User: The target is the carrier domain of the nonribosomal peptide synthetase VlmS from Lecanicillium sp.

Target sequence: SSMSTVEQELRQIWSKVLDVPLRSVTYSANFFSLGGDSITAMQVVSACRARGIIVTVRKVLDCQTIPQLALAAESQA

Starting antibody Fv, numbered sequentially along each chain: VH: EVQLVESGGGLVQPGGSLRLSCAASGYTSTNSSIHWVRQAPGKGLEWIGGILLIDGYPIFSPKFKGRFTISADTSKNTAYLQMNSLRAEDTAVYYCARQDFNTYRAYWGQGTLVTVSS VL: DIQMTQSPSSLSASVGDRVTITCRASSSVNSKNLHWYQQKPGKAPKLLIYSASTLESGVPSRFSGSRSGTDFTLTISSLQPEDFATYYCQQLDGYLLRLTFGQGTKVEIK

The predicted pose of the binder on its target:
């Protein structure tokens, strides 16, 4: 399916931070199931800031899929 | 060189409050956490809580939640420990320690003494 | 919470002795987040070994760290006069960002 620009950026960030193949980061994939934790959540926030995407550690931990996190990031804008 | 400096320690009466500061200088990175650790005379190291520098997300040891709060000014690379309702058993040297998540190395301050005494 | 059980609590040794200190984790821990510290009276803890086996800059090669399952070991191959101190292990739980210290091991001159 077609993903938004923010969703595409988040997929790339998760793949890099979690050290998983990009193909594993589907729109239904769960952050914690992919090996995410509080340290990687912080690294996601840092990578997001570098791309102009504003999210918090809390939001990364609470929004467990790419679409959920993208929605949280867009509502902050 | 990374340096951490604790301040704000001193003598305080039981029931009192005190705010400690931990200022980081030198190489600094938001990909890190600052932790408060205390050591009572003759005792081991006891973790109080921590905070992520990226956005000030705090984590507490369950033992200290309610009496102690941790905050940070991330623009100044400074963390704070607010201690309320102090008791004699809170007498200790209070350290801050920084955990870097790029290198996995840790850095410690020199500590600040808090004495809770009538 | 993960608990770190450190043993022995104290030991007496002579200069030149081989010293072994063990920390046992109550469950699996990430070696990258396991550290060893040396502390002398009146001083802050000094990082010796980080990520279970990596020596900190300036730490003599007589110090080494290793892992077997949930047991982490600090070894001093030939004890020197400056090594009489208290040693602590420390782990960081990445999920909860909680630090846990072992109880400490005081290494004393015999």
């Amino acid at each position: 399916s077609s993903m938004s620009t923010v969703e595409q950026e988040l997929r790339q960030i998760w793949s890099k931070v979690l050290d998983v193949p990009l193909r594993s980061v589907t729109y239904s994939a769960n952050f914690f199931s992919l090996g995410g934790d509080s340290i990687t959540a912080m690294q996601v926030v840092s990578a997001c800031r570098a791309r102009g995407i504003i999210v918090t550690v809390r939001k990364v931990l609470d929004c467990q899929t790419i679409p959920q996190l993208a929605l949280a990031a867009e509502s902050q804008a | 060189e990374v340096q951490l400096v604790e301040s704000g320690g001193g003598l305080v009466q039981p029931g009192g409050s005190l705010r400690l500061s931990c200022a980081a200088s030198g190489y600094t990175s938001t990909n890190s956490s600052i932790h408060w650790v205390r050591q009572a005379p003759g005792k081991g190291l006891e973790w109080i809580g921590g905070i992520l520098l990226i956005d000030g997300y705090p984590i507490f040891s369950p033992k200290f939640k309610g009496r102690f709060t941790i905050s940070a000014d991330t623009s100044k690379n400074t963390a704070y420990l607010q201690m309320n309702s102090l008791r004699a058993e809170d007498t200790a040297v209070y350290y801050c320690a920084r955990q870097d998540f790029n290198t996995y190395r840790a850095y410690w301050g020199q500590g600040t003494l808090v004495t809770v005494s009538s | 919470d993960i608990q770190m059980t450190q043993s022995p609590s104290s030991l007496s040794a002579s200069v030149g002795d081989r010293v072994t200190i063990t920390c046992r984790a109550s469950s699996s821990v990430n070696s990258k987040n396991l550290h060893w510290y040396q502390q002398k009276p009146g001083k802050a803890p000094k990082l010796l070994i980080y990520s279970a086996s990596t020596l900190e800059s300036g730490v003599p090669s007589r110090f080494s760290g290793s892992r077997s399952g949930t047991d982490f070991t600090l070894t001093i191959s030939s004890l020197q006069p400056e090594d009489f101190a208290t040693y602590y292990c420390q782990q960081l739980d990445g999920y909860l960002l909680r630090l846990t210290f072992g109880q400490g091991t005081k290494v004393e001159i015999k």

Model: All structures and binding effects discussed here are computed predictions, not laboratory measurements.

User: What happens in the first step, VH Asn31Leu with VL Leu34Phe?

Model: VH Asn31, in CDR-H1, only grazes target Met42 and Gln43, while VL Leu34, in CDR-L1, has no consistent target contact. The pair gives a predicted gain and becomes the working design. VH Leu31 packs against both target residues, whereas VL Phe34 still makes no lasting contact. Better nonpolar packing is a likely reason, though neither mutation is tested alone.

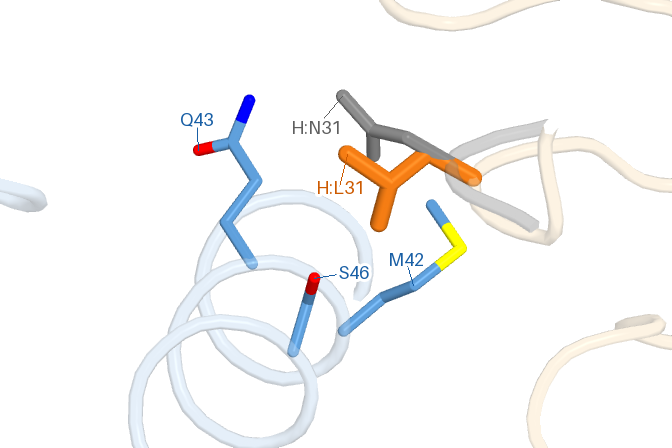
VH Asn31Leu, with the old side chain gray, the new one orange, and target Met42, Gln43 and Ser46 blue. Only one of the repeated predictions is pictured each time, with dashes for its possible hydrogen bonds; some don't hold up in repeat predictions, and the text doesn't count them.

User: What about VL Gly94Asn?

Model: This CDR-L3 glycine shares a backbone-to-backbone hydrogen bond with target Ser38. Asparagine comes out ahead in the prediction and joins the working design. It keeps that bond, hydrogen-bonds to target Asp37 and packs against Asp37 and Ile39. These additions probably outweigh a lost contact between VL Tyr95 and target Phe32.

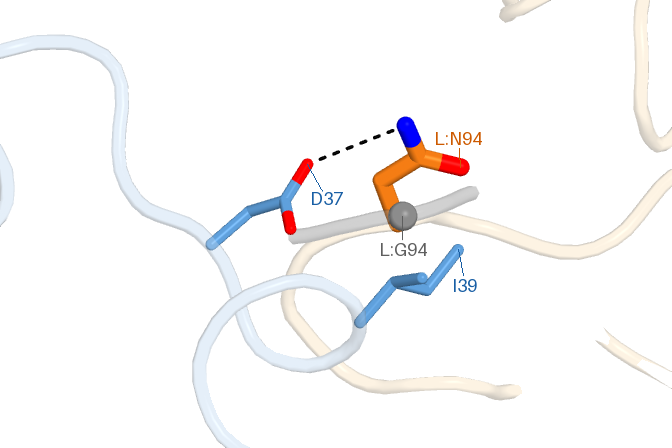
VL Gly94Asn beside target Asp37 and Ile39.

User: How does VL Leu97Arg fare?

Model: The leucine, also in CDR-L3, rests against target Ser38 and Ile39. Arginine brings a large predicted loss, so leucine stays. The variant cannot be placed reliably on the target, but a long, charged side chain may be ill suited beside nonpolar Ile39.

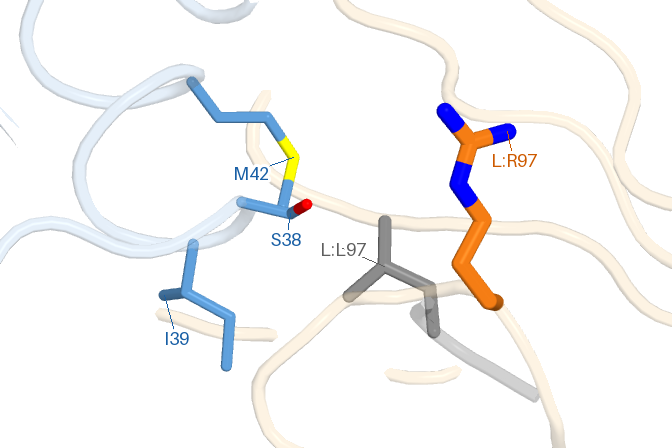
VL Leu97Arg laid onto the earlier design's pose, with target Ser38, Ile39 and Met42.

User: And VH Phe101Tyr?

Model: This CDR-H3 ring lies against target Ile39 and Met42. The calculation finds essentially no difference, and phenylalanine is retained. Tyrosine touches the same residues, suggesting that the ring does the work and the hydroxyl adds little.

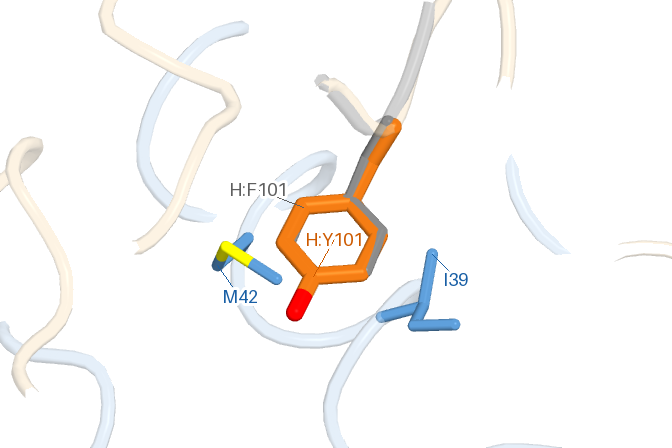
VH Phe101Tyr with target Ile39 and Met42.

User: What if VH Leu52Trp is paired with VL Leu97His?

Model: VH Leu52, in CDR-H2, contacts target Met42 and Val57, and VL Leu97 contacts target Ser38 and Ile39. The pair is inferior by the score and is dropped. Tryptophan additionally reaches target Leu61, while histidine hydrogen-bonds to Ser38 but leaves Ile39. Among other shifts, VH Asp55 and Tyr57 stop packing against target Val57, and VL Asn94 loses target Ile39. Disturbed nonpolar packing may be responsible, but neither mutation can be singled out.

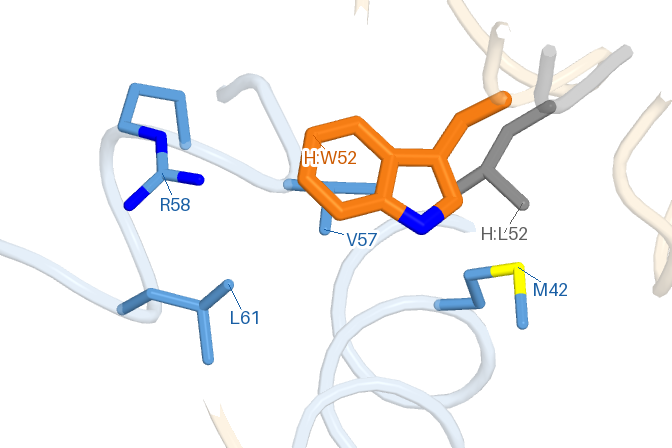
VH Leu52Trp among target Met42, Val57, Arg58 and Leu61.

User: What comes of VH Tyr57Val with VL Asn33Arg?

Model: VH Tyr57, in CDR-H2, spans target Val57, Arg58 and Leu61, while VL Asn33, in CDR-L1, just brushes target Ile39. This step is strongly disfavored by the calculation and is not kept. No dependable bound structure emerges. Valine may be too short to replace the ring, although the new arginine could also contribute.

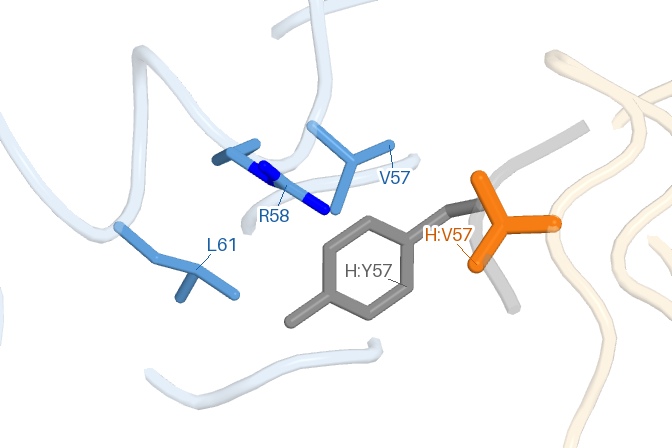
VH Tyr57Val facing target Val57, Arg58 and Leu61.

User: How about VH Leu52Phe with VH Tyr57Asp?

Model: The leucine touches target Met42 and Val57, and the tyrosine touches target Val57, Arg58 and Leu61. Replacing both is predicted to weaken binding greatly, so the working design stands. Aspartate forms a salt bridge with target Arg58 but gives up the other two partners, and phenylalanine keeps only Met42. The charge pair apparently cannot offset the lost packing, though each mutation's share is unclear.

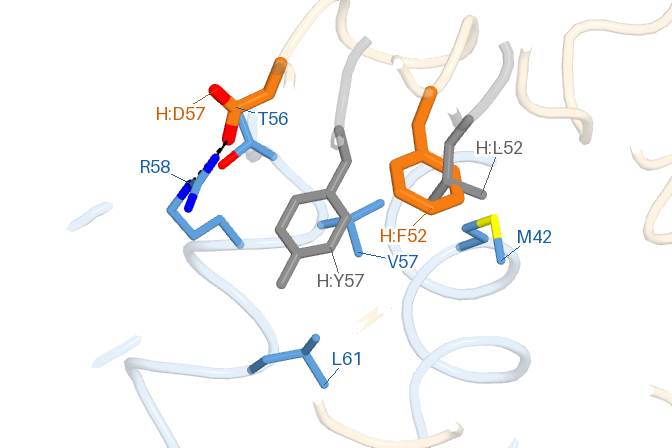
VH Tyr57Asp and VH Leu52Phe with target Met42, Val57, Arg58 and Leu61.

User: What does VH Ile54Phe do?

Model: This CDR-H2 isoleucine sits against Met42, Val45 and Ser46 on a target helix, and its backbone hydrogen-bonds to target Arg49. Phenylalanine comes out far behind in the prediction and is discarded. It touches only Val45 and Arg49 and loses the hydrogen bond, while VH Asp55 and Tyr57 no longer pack against target Val57. The ring probably displaces the loop.

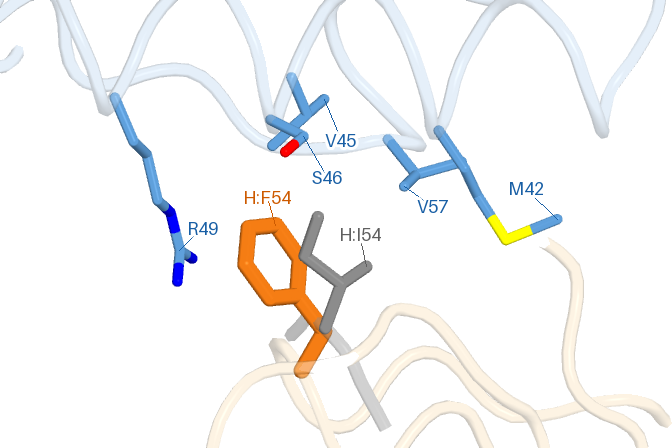
VH Ile54Phe near target Met42, Val45, Ser46 and Arg49.

User: And VH Leu52Tyr on its own?

Model: Leucine here meets target Met42 and Val57. The result is a large predicted loss, and leucine remains. Tyrosine keeps only Met42, while VH Tyr57 loses target Val57 and VH Leu31 loses target Gln43. Together with the tryptophan and phenylalanine pairs, this suggests that an aromatic ring fits poorly here.

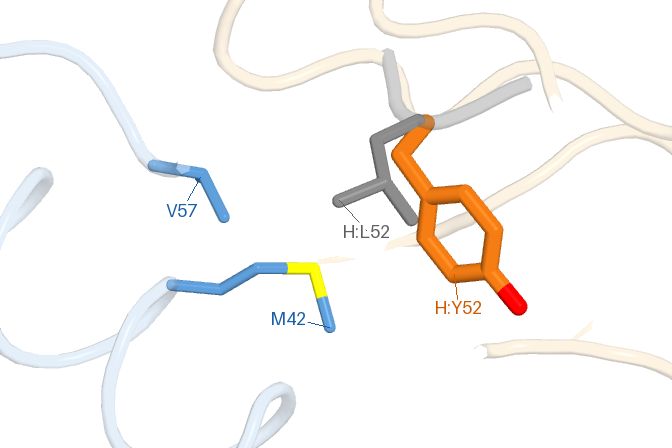
VH Leu52Tyr beside target Met42 and Val57.

User: What about VL Tyr95His together with VL Leu97His?

Model: In CDR-L3, Tyr95 packs against target Asp37 and makes a backbone hydrogen bond to target Ser38, while Leu97 touches target Ser38 and Ile39. The pair is about level by the score and is not adopted. VL His95 contacts target Phe32 instead, and VL His97 trades Ile39 for a hydrogen bond to Ser38. Gains and losses may cancel. This also hints that tryptophan is the costlier mutation in the earlier step containing VL Leu97His.

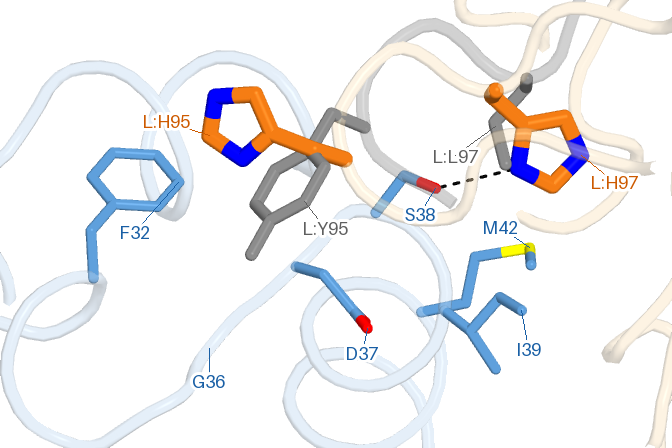
VL Tyr95His and VL Leu97His with target Phe32, Asp37, Ser38 and Ile39.

User: How does VH Tyr57Trp compare?

Model: Tyrosine covers target Val57, Arg58 and Leu61. Tryptophan is far inferior by the score, so tyrosine stays. The larger ring keeps target Val57 and Leu61 but misses Arg58. Reaching all three may matter, since the aspartate variant also covers only part of this patch.

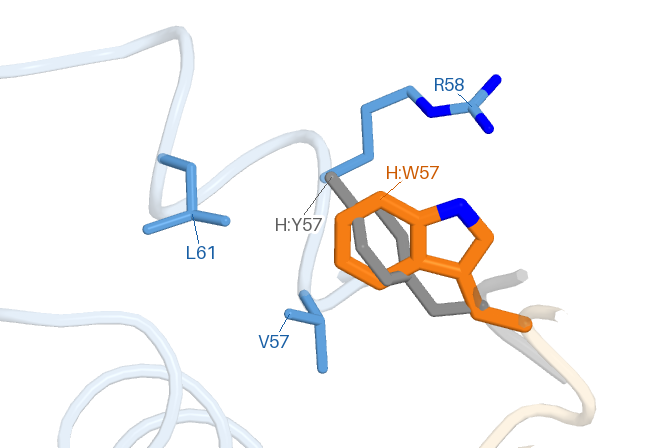
VH Tyr57Trp with target Val57, Arg58 and Leu61.

User: What is the effect of VH Ile54Trp?

Model: Isoleucine lies against target Met42, Val45 and Ser46, with its backbone bonded to target Arg49. The calculation strongly disfavors tryptophan, which is set aside. Its contacts cannot be predicted with confidence, but excess bulk against the helix would agree with the phenylalanine result.

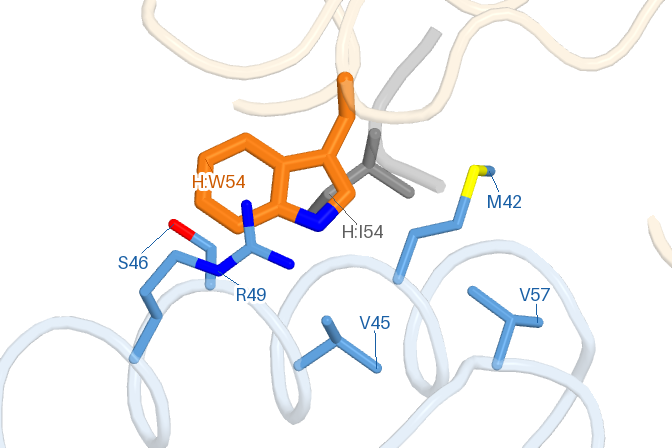
VH Ile54Trp alongside target Met42, Val45, Ser46 and Arg49.

User: And VH Asp55Asn?

Model: This CDR-H2 aspartate packs against target Val57 and hydrogen-bonds to its backbone. Asparagine is predicted to weaken binding sharply and is not carried forward. There is no trustworthy model of the complex. Since the side chains are similar in size, the charge may matter: a carboxylate is generally a stronger acceptor for a backbone NH than an amide is.

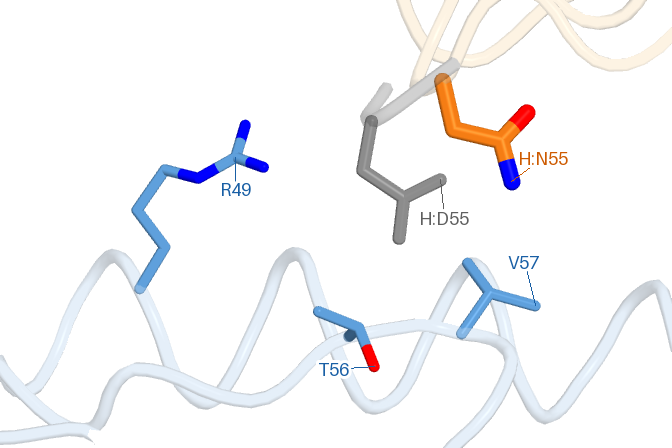
VH Asp55Asn near target Arg49, Thr56 and Val57.

User: What happens with VH Ile54Val plus VL Leu97Phe?

Model: The isoleucine engages target Met42, Val45, Ser46 and Arg49, and the leucine engages target Ser38 and Ile39. This step falls far behind in the prediction, leaving the working design unchanged. Valine preserves isoleucine's contacts, while phenylalanine exchanges Ile39 for target Met42 and Val57. VL Asn94 loses target Asp37, and VH Tyr57 loses target Val57. The ring may shift CDR-L3, or valine may fill its site less fully; the pair cannot separate these possibilities.

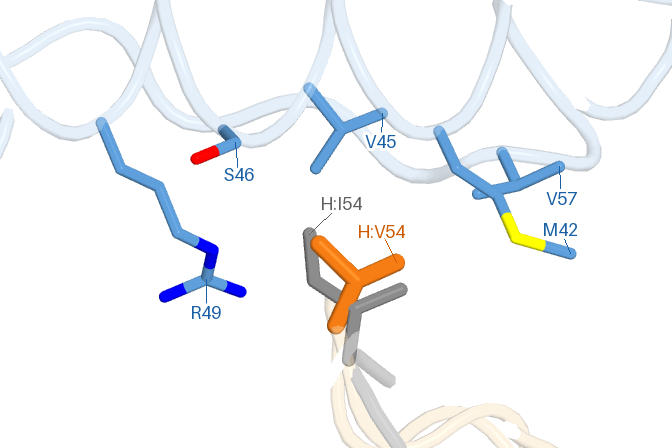
VH Ile54Val with target Met42, Val45, Ser46 and Arg49.

User: How about VH Phe101Ile with VL Asn94Arg?

Model: The phenylalanine touches target Ile39 and Met42. The asparagine packs against target Asp37 and Ile39 and hydrogen-bonds to Asp37 and the Ser38 backbone. A large predicted loss follows, and neither mutation is kept. Both new residues retain the packing partners, and arginine replaces the Asp37 hydrogen bond with a salt bridge, so the contacts do not explain the result.

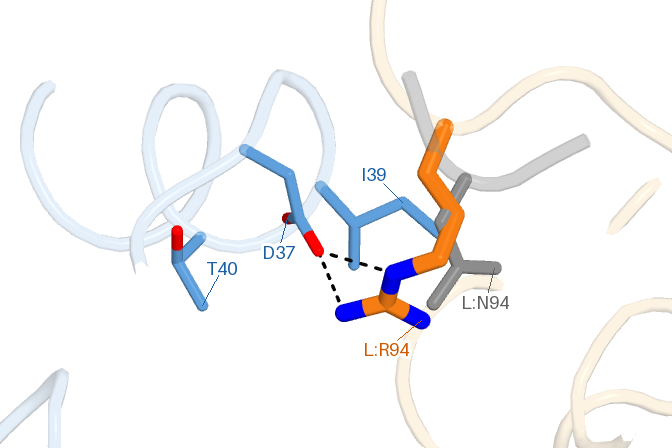
VL Asn94Arg beside target Asp37, Ile39 and Thr40.

User: What does VH Leu31Ile change?

Model: The leucine rests on target Met42 and Gln43. Predicted binding is about the same, so leucine stays. Isoleucine reaches both residues too, suggesting that either branching pattern suits this spot.

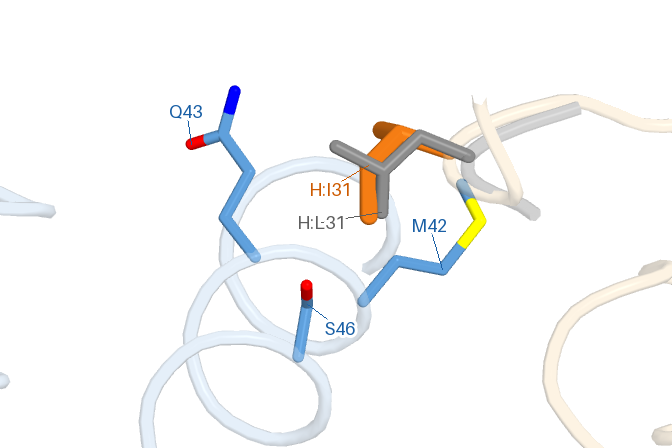
VH Leu31Ile near target Met42, Gln43 and Ser46.

User: Which design is best overall?

Model: The working design carrying VH Asn31Leu, VL Leu34Phe and VL Gly94Asn is far superior to the start by the score, with moderate confidence in its predicted interface.

Its sequence is: VH: EVQLVESGGGLVQPGGSLRLSCAASGYTSTLSSIHWVRQAPGKGLEWIGGILLIDGYPIFSPKFKGRFTISADTSKNTAYLQMNSLRAEDTAVYYCARQDFNTYRAYWGQGTLVTVSS VL: DIQMTQSPSSLSASVGDRVTITCRASSSVNSKNFHWYQQKPGKAPKLLIYSASTLESGVPSRFSGSRSGTDFTLTISSLQPEDFATYYCQQLDNYLLRLTFGQGTKVEIK

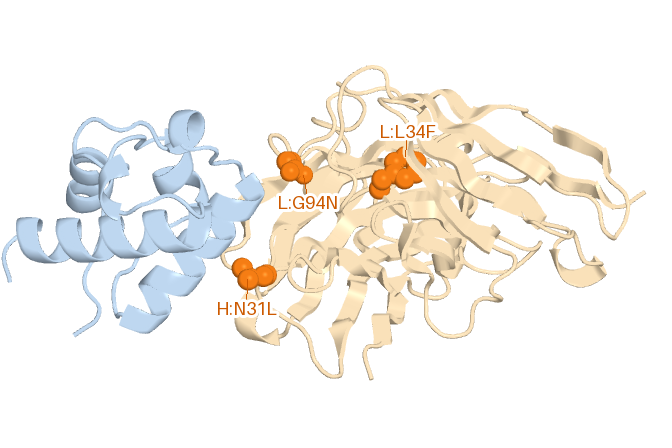
The whole final complex, with the target pale blue, the binder pale orange and side chains that differ from the start as orange spheres.

User: What does this target want from a binder?

Model: The predictions favor closely fitted nonpolar side chains around target Ile39, Met42 and Val57, supported by hydrogen bonds. CDR-H2 is especially demanding. It does best with VH Leu52 and Ile54 against target Met42, VH Asp55 bonded to the backbone of target Val57, and VH Tyr57 across target Val57, Arg58 and Leu61. There is more latitude at VH 31, where leucine or isoleucine serves, and at VH 101, where phenylalanine or tyrosine does.

In CDR-L3, the predictions favor VL Asn94 over glycine for engaging target Asp37 and Ile39. VL Tyr95 and Leu97 complete the contacts around target Ser38, though a pair of histidines does about as well.

The calculation disfavors aromatic rings at VH 52 and 54, asparagine at VH 55, tryptophan at VH 57 and arginine at VL 97. A new salt bridge is no guarantee of a predicted gain either, since both paired steps that form one come out far behind.